# Mutating a nanobody against a Moraxella chemoreceptor zinc-binding domain

The target is a chemoreceptor zinc-binding domain-containing protein from Moraxella, possibly represented here by a single domain.

Target sequence: MTDTSKIQTLDFATALKAHADWKSKLRNAIETGEELDEAKVSRDDLCVLGTWLHDKDTQNTLAGLESYRHCKHKHADFHKEIGKVARAINSKNFDLAKQMIATGSEYSDLSTEIAMSLHQLKKDAQSKMVEK

Starting nanobody (VHH) sequence: QLQLQESGPGLVKPSETLSLTCTVSGGSFDGIFTFWGWIRQPPGKGLEWIGHIYFYGNTYYNPSLENRVTISVDTSKNQFSLKLSSVTAADTAVYYCARPDIFTKKGDHRGQGTLVTVSS

The site combines helical target residues, including Ala18, Asp21, Trp22, Lys25, Lys40 and Val48, with loops around Gln8, Glu34 and Leu46. Numbering is sequential along each chain and follows no antibody scheme. All structures and binding effects described here are computed predictions, not measurements. Each step mutates the nanobody that is the running best and is compared with it.

## Step 1: Ile32→Phe and Lys105→Pro

Ile32→Phe with Lys105→Pro is predicted to impair binding greatly. In the starting design, CDR1 Ile32 rests against target Ala18, Asp21 and Lys25, while CDR3 Lys105 forms a salt bridge with target Glu35. Proline cannot supply that charge, but the variant has no reliable pose, so the cause is uncertain. The starting design stays.

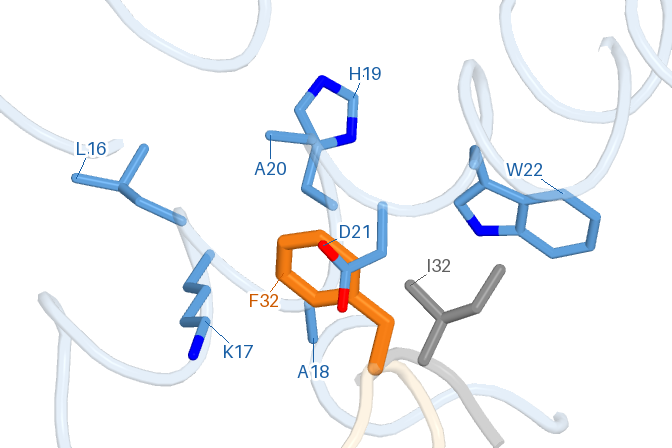
Ile32→Phe overlaid on the earlier pose, with the old side chain gray, the new one orange, and target residues including Ala18 and Asp21 blue. Here and below, any dashes link polar atoms that lie close in one sampled model; the discussion ignores those that don't recur across predictions.

## Step 2: Tyr56→Ser and Phe103→Val

Tyr56→Ser and Phe103→Val are predicted to improve binding, and both are carried forward. CDR2 Ser56 only grazes target Thr14 and Val48, where tyrosine packed. CDR3 Val103 gives up target Trp22, Leu26 and Leu36 but keeps Lys25 and the backbone hydrogen bond with Asp37. Binder Asn58 gains a hydrogen bond to the backbone of target Thr9, suggesting that the loops settle differently.

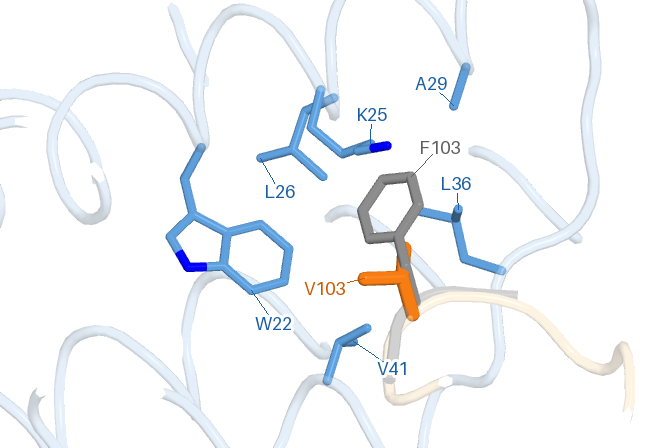
Phe103→Val beside target Trp22, Lys25, Leu26 and Leu36.

## Step 3: Tyr60→Lys, Ile102→Asp and Thr104→Asn

Together, Tyr60→Lys, Ile102→Asp and Thr104→Asn are predicted to impair binding severely and are discarded. Beforehand, binder Tyr60 lies against target Thr51 and Asp55, and binder Thr104 makes only glancing contacts. Binder Ile102 covers target Leu46 and Cys47, where burying a carboxylate would plausibly be costly, although the variant cannot be placed with confidence.

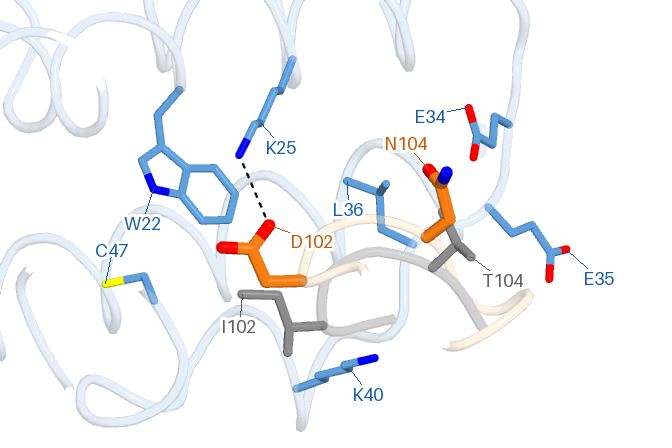
Ile102→Asp and Thr104→Asn near target Glu34, Lys40 and Cys47.

## Step 4: Asn58→Ile and Ile102→Leu

Combining Asn58→Ile with Ile102→Leu is predicted to impair binding greatly, leaving the running best unchanged. Isoleucine cannot reproduce the side-chain hydrogen bond to target Thr9, while leucine reshapes the group facing target Leu46 and Cys47. No dependable pose emerges to explain so large a loss.

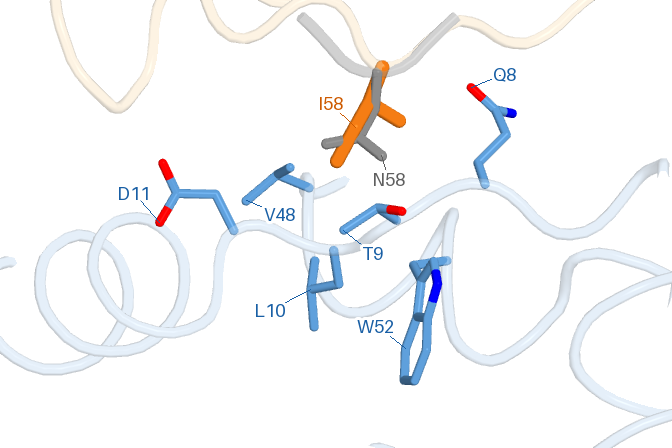
Asn58→Ile beside target Thr9, Leu10 and Trp52.

## Step 5: Ile32→Leu, Tyr54→His and Asn58→Ile

Ile32→Leu, Tyr54→His and Asn58→Ile are predicted to improve binding greatly and enter the running best. Binder Ile58 trades the hydrogen bond to target Thr9 for packing against Leu10, Val48, Thr51 and Trp52, a largely nonpolar patch suited to an aliphatic side chain. Binder Leu32 adds target Lys17. CDR2 His54 keeps only target Val48, losing the hydrogen bond to the Leu46 backbone.

Binder Phe35 now reaches target Leu46, Cys47 and Val48, perhaps because histidine leaves room, while binder Tyr60 loses its packing. Since Asn58→Ile also appears in step 4, the accompanying mutations evidently matter.

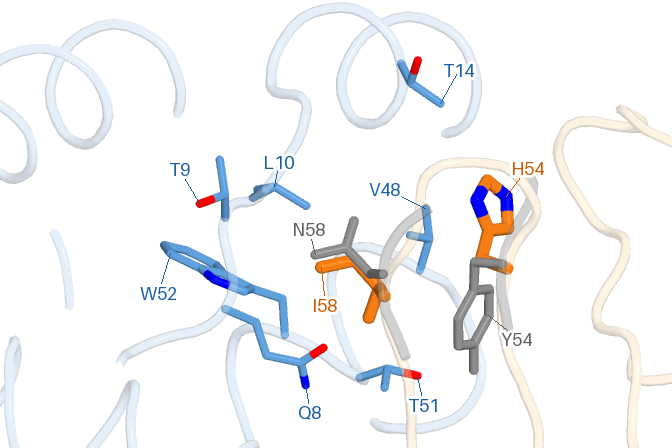
Asn58→Ile and Tyr54→His with target Leu10, Val48, Thr51 and Trp52.

## Step 6: Phe35→Tyr, His54→Trp and Lys106→Asn

The set Phe35→Tyr, His54→Trp and Lys106→Asn is predicted to impair binding sharply and is dropped. Binder Trp54 spreads over target Leu46, Cys47 and Val48, while CDR1 Tyr35 nearly leaves that patch, so the rings may compete. Binder Ile58 loses target Val48 and Thr51, and binder Asn106 cannot keep the salt bridge to target Glu34.

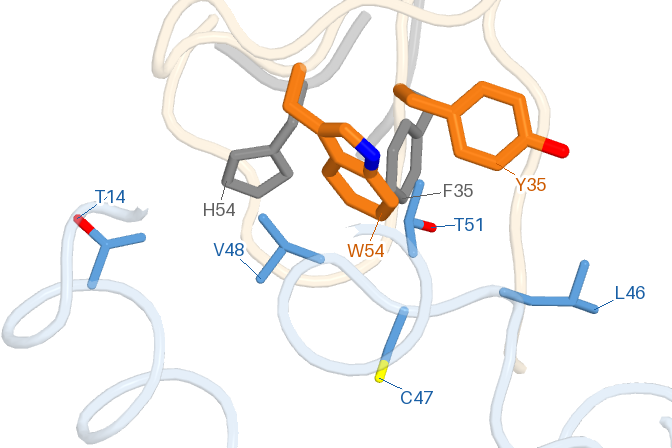
His54→Trp and Phe35→Tyr around target Leu46, Cys47 and Val48.

## Step 7: His54→Phe and Thr104→Arg

His54→Phe plus Thr104→Arg is predicted to impair binding greatly, and neither is kept. Binder Arg104 exchanges a backbone hydrogen bond to target Lys40 for a salt bridge with Glu34. Binder Phe54 adds target Cys47 and Thr51, but binder Phe35 again loses its patch, which may outweigh the new charge pair.

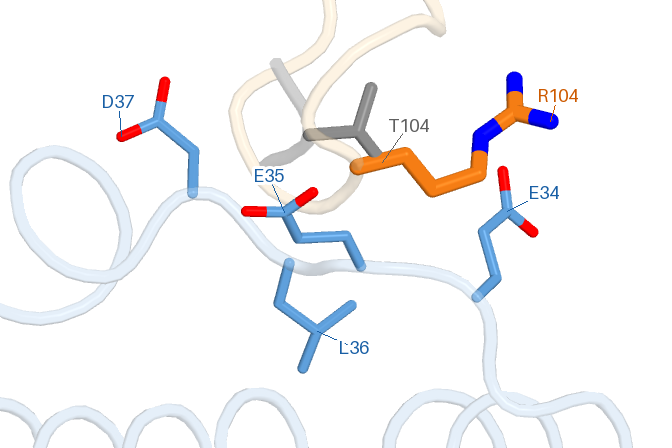
Thr104→Arg beside the target loop from Glu34 to Asp37.

## Step 8: His54→Trp and Val103→Ser

Pairing His54→Trp with Val103→Ser is predicted to impair binding severely, so the running best stands. The tryptophan hydrogen-bonds to target Thr51 and the serine to target Lys25. However, binder Phe35 loses target Leu46 and Cys47, and binder Leu32 loses target Asp21. The added polar bonds apparently do not repay the disturbed CDR1 packing.

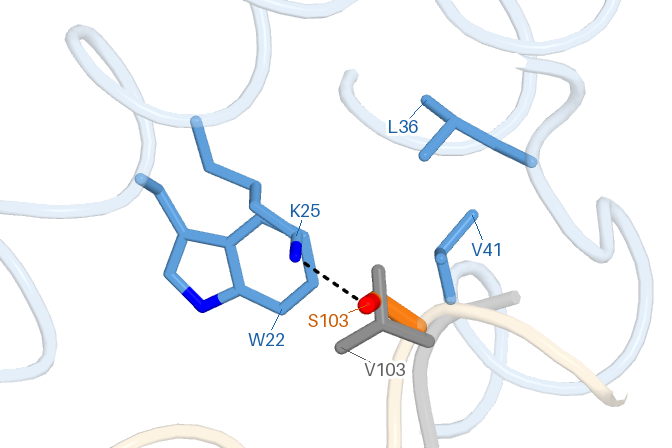
Val103→Ser near target Trp22 and Lys25.

## Step 9: Tyr60→Lys and Thr104→Leu

Tyr60→Lys and Thr104→Leu are predicted to improve binding and are retained. Binder position 60 remains peripheral. Binder Leu104 replaces the backbone hydrogen bond to target Lys40 with packing against Glu34, whose salt bridge to binder Lys106 disappears. Binder Phe33 and Ile102 gain target Ala18 and Cys47, respectively, so the benefit may come from packing spread across the interface.

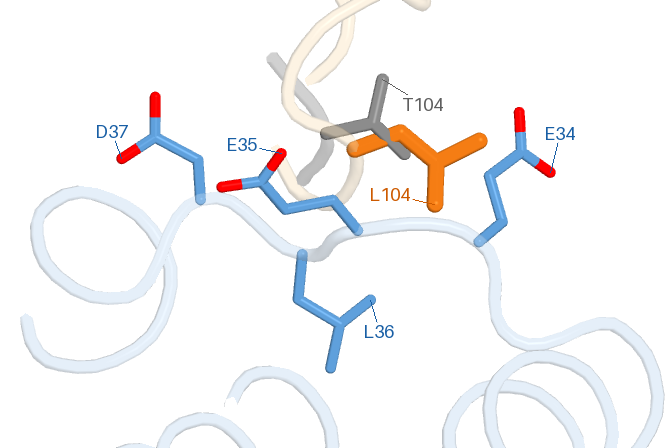
Thr104→Leu alongside target Glu34 and Glu35.

## Step 10: Leu32→Trp, Thr59→Ser and Leu104→Glu

Introducing Leu32→Trp, Thr59→Ser and Leu104→Glu is predicted to impair binding, and the variant is set aside. Binder Trp32 hydrogen-bonds to target Asp21, but its neighbour Phe33 loses target Ala18. Binder Ser59 preserves both hydrogen bonds to target Gln8. Binder Glu104 pairs with target Lys25 yet lies close to Glu34, where like charges may repel.

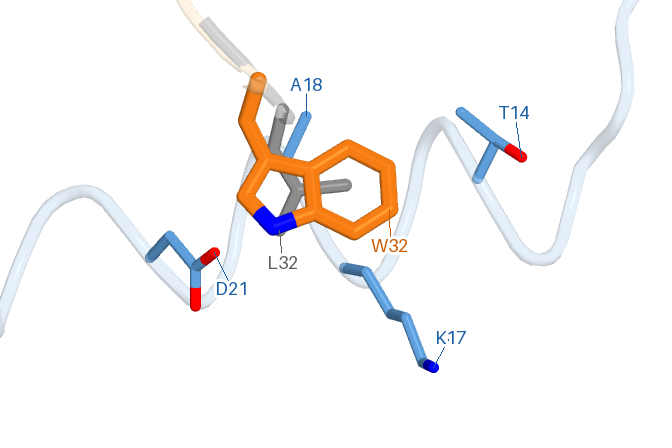
Leu32→Trp with target Thr14, Lys17, Ala18 and Asp21.

## Step 11: Phe29→Val, Pro100→Asp and Ile102→Leu

Phe29→Val, Pro100→Asp and Ile102→Leu are together predicted to improve binding, giving a new running best. Binder positions 29 and 100 make no stable target contact before or after, and Leu102 covers target Leu46 and Cys47 as isoleucine did. Binder Ser56 gains target Thr14 and binder Ile58 gains target Gln8, while binder Phe35 loses target Leu46. A change in loop shape is possible, but the contacts do not settle the cause.

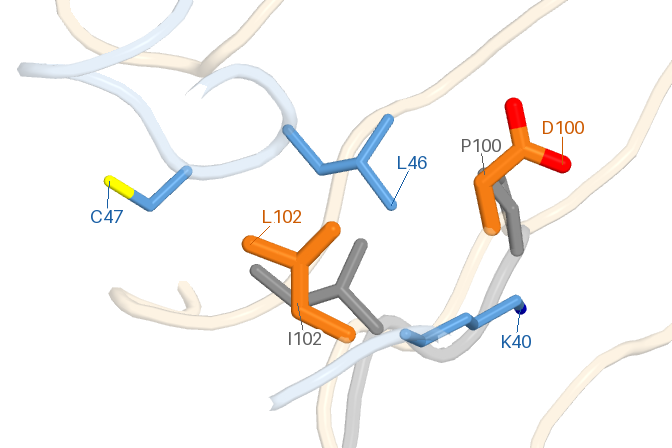
Ile102→Leu and Pro100→Asp with target Lys40, Leu46 and Cys47.

## Step 12: Leu32→Asn, Ser56→Glu and Asp108→Arg

The combination of Leu32→Asn, Ser56→Glu and Asp108→Arg is predicted to impair binding and is not kept. Binder Asn32 hydrogen-bonds to target Asp21 but loses Lys17, and binder Glu56 adds target Val48. CDR3 Arg108 reverses the charge that paired with target Lys40. That lost salt bridge and reduced packing by binder Phe33 and Phe35 may all contribute.

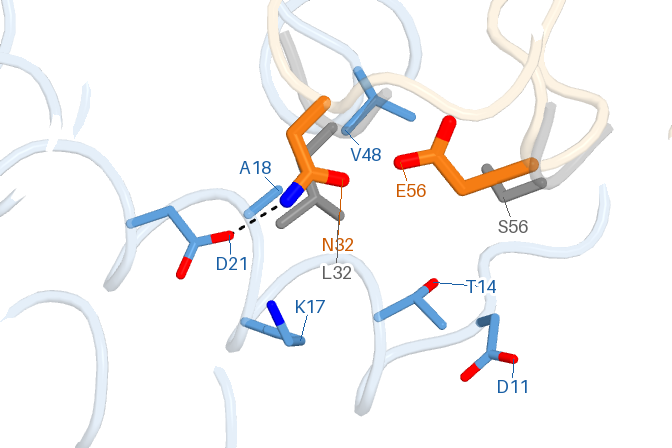
Leu32→Asn and Ser56→Glu near target Thr14, Ala18, Asp21 and Val48.

## Step 13: Phe35→Leu, Val103→Gly and Leu104→Ile

Phe35→Leu, Val103→Gly and Leu104→Ile are predicted to impair binding and are rejected. Binder Leu35 falls short of target Cys47 and Val48. Binder Gly103 keeps the backbone bond to target Asp37 but has no side chain for Trp22, while binder Ile104 still meets target Glu34. Lost nonpolar contact seems to outweigh new salt bridges to target Lys25 and Lys40.

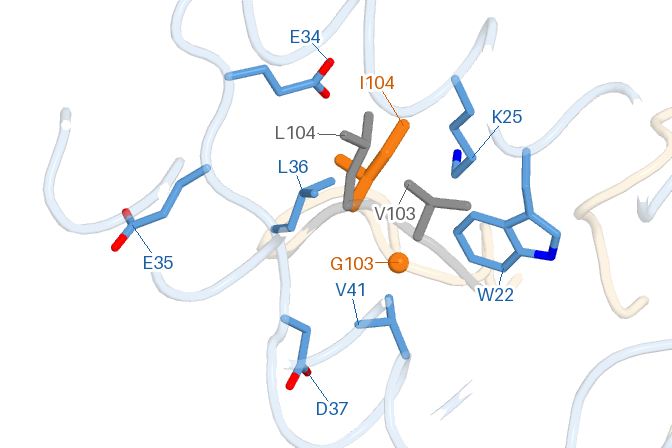
Val103→Gly and Leu104→Ile beside target Trp22, Glu34 and Asp37.

## Step 14: His54→Phe and Lys105→Pro

His54→Phe with Lys105→Pro is predicted to impair binding greatly, so neither is adopted. Binder Phe54 keeps target Val48 and adds Thr14. Binder Pro105, which lacks an amide hydrogen, loses the backbone bond with target Glu35, and binder Asp108 parts from target Lys40. Proline may distort CDR3, though its effect cannot be separated from that of phenylalanine.

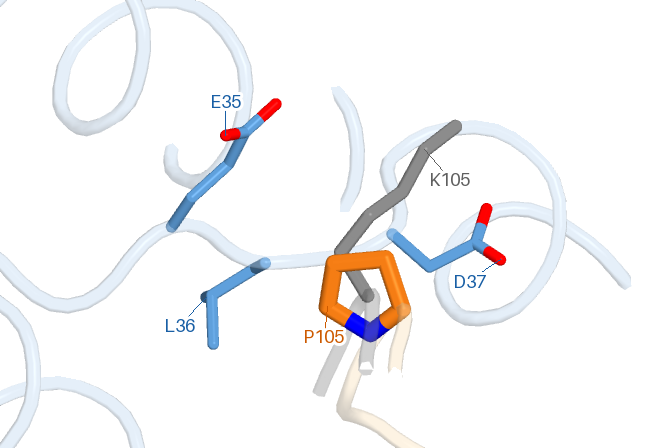
Lys105→Pro next to target Glu35, Leu36 and Asp37.

## Step 15: Phe33→His and Asp100→Glu

With Phe33→His and Asp100→Glu, predicted binding is essentially unchanged, and the running best stays. Binder His33 preserves the ring contacts with target Ala18, Asp21, Trp22 and Lys25, adding a hydrogen bond to Asp21. Binder position 100 still has no stable contact. Either ring appears to suit this helix face.

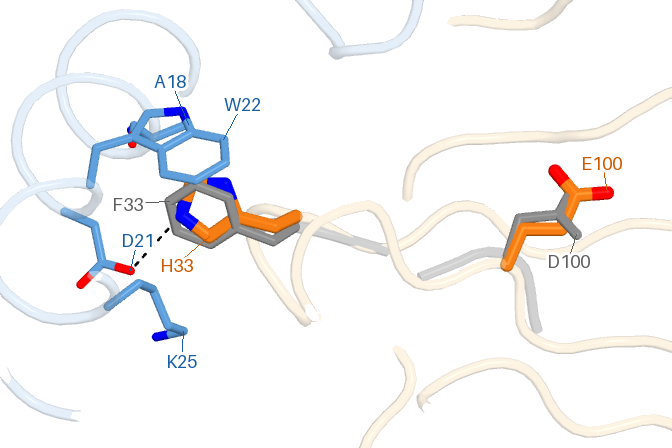
Phe33→His and Asp100→Glu with target Ala18, Asp21, Trp22 and Lys25.

## Step 16: Leu32→Trp, Phe55→His and Lys105→His

Taken together, Leu32→Trp, Phe55→His and Lys105→His are predicted to impair binding and are dropped. Binder Trp32 again bonds to target Asp21 while binder Phe33 loses target Ala18. CDR2 His55 leaves target Thr14, whereas binder His105 retains the backbone bond with target Glu35. Thinner packing along the target helix is a plausible cause.

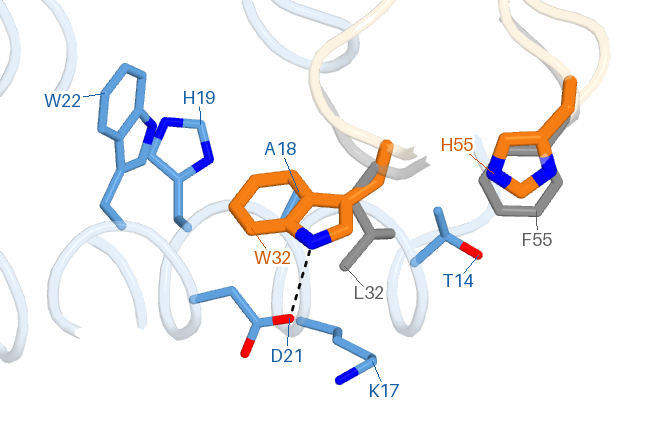
Leu32→Trp and Phe55→His near target Thr14, Ala18 and Asp21.

## Step 17: Thr59→Lys and Leu104→Thr

Thr59→Lys and Leu104→Thr leave predicted binding about level and are not carried forward. Binder Lys59 keeps only the backbone bond to target Gln8. Binder Thr104 touches target Glu34 and regains its backbone bond to Lys40, while binder Lys105 loses target Glu35. These gains and losses may cancel.

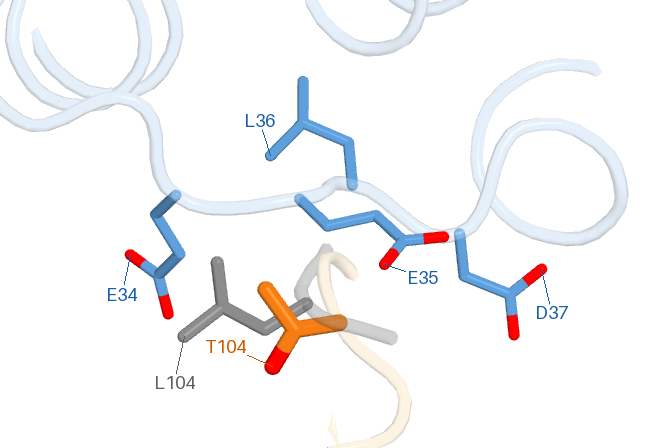
Leu104→Thr beside target Glu34 through Asp37.

## Step 18: Val103→Leu and Asp108→Gln

The pair Val103→Leu and Asp108→Gln is predicted to impair binding and is discarded. Binder Leu103 adds target Lys25 and Leu36, but neutral binder Gln108 loses the salt bridge to target Lys40, and binder Lys105 loses its backbone bond with target Glu35. The extra packing apparently fails to compensate.

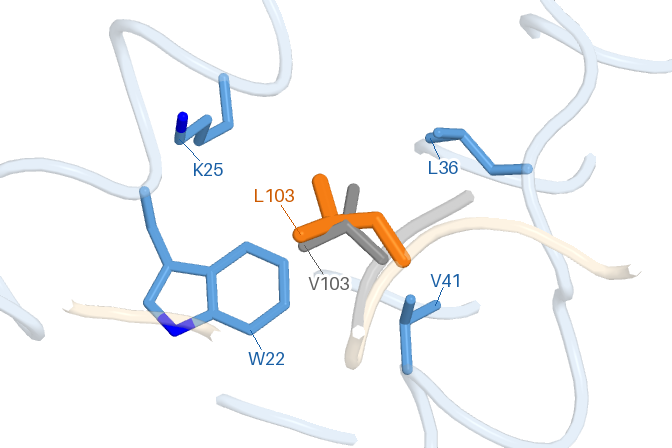
Val103→Leu among target Trp22, Lys25, Leu36 and Val41.

## The resulting design

The best design overall comes from step 11. It carries Phe29→Val, Ile32→Leu, Tyr54→His, Tyr56→Ser, Asn58→Ile, Tyr60→Lys, Pro100→Asp, Ile102→Leu, Phe103→Val and Thr104→Leu. Its interface is confidently modelled, and it is predicted to bind far better than the starting nanobody.

Final sequence: QLQLQESGPGLVKPSETLSLTCTVSGGSVDGLFTFWGWIRQPPGKGLEWIGHIHFSGITKYNPSLENRVTISVDTSKNQFSLKLSSVTAADTAVYYCARDDLVLKKGDHRGQGTLVTVSS

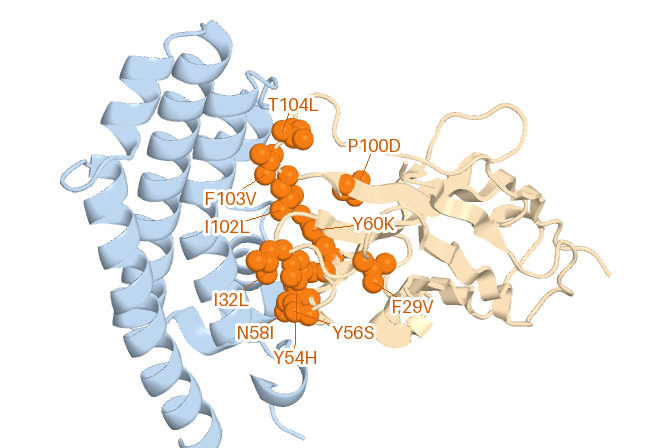
The final complex, with the target pale blue, the binder pale orange and side chains that differ from the start as orange spheres.

## What the predictions favor

Because every step combines mutations, preferences at single positions are inferences. Around target Leu10, Trp52 and Leu46 to Val48, the predictions favor nonpolar packing from binder Ile58, Phe35 and Leu102, with a compact histidine at 54. The target helix from Lys17 to Lys25 suits leucine at binder position 32, a ring at 33 and a modest valine at 103. Polar anchors surround this packing: binder Thr59 bonds to target Gln8, the binder backbone at 103 pairs with target Asp37, and binder Asp108 forms a salt bridge with target Lys40.

The predictions disfavor variants that replace binder His54 with phenylalanine or tryptophan, put proline at 105, place an acid at 102 or 104, or remove the acid at 108. New hydrogen bonds and salt bridges seldom appear to compensate when the nanobody's Phe33 or Phe35 loses its packing.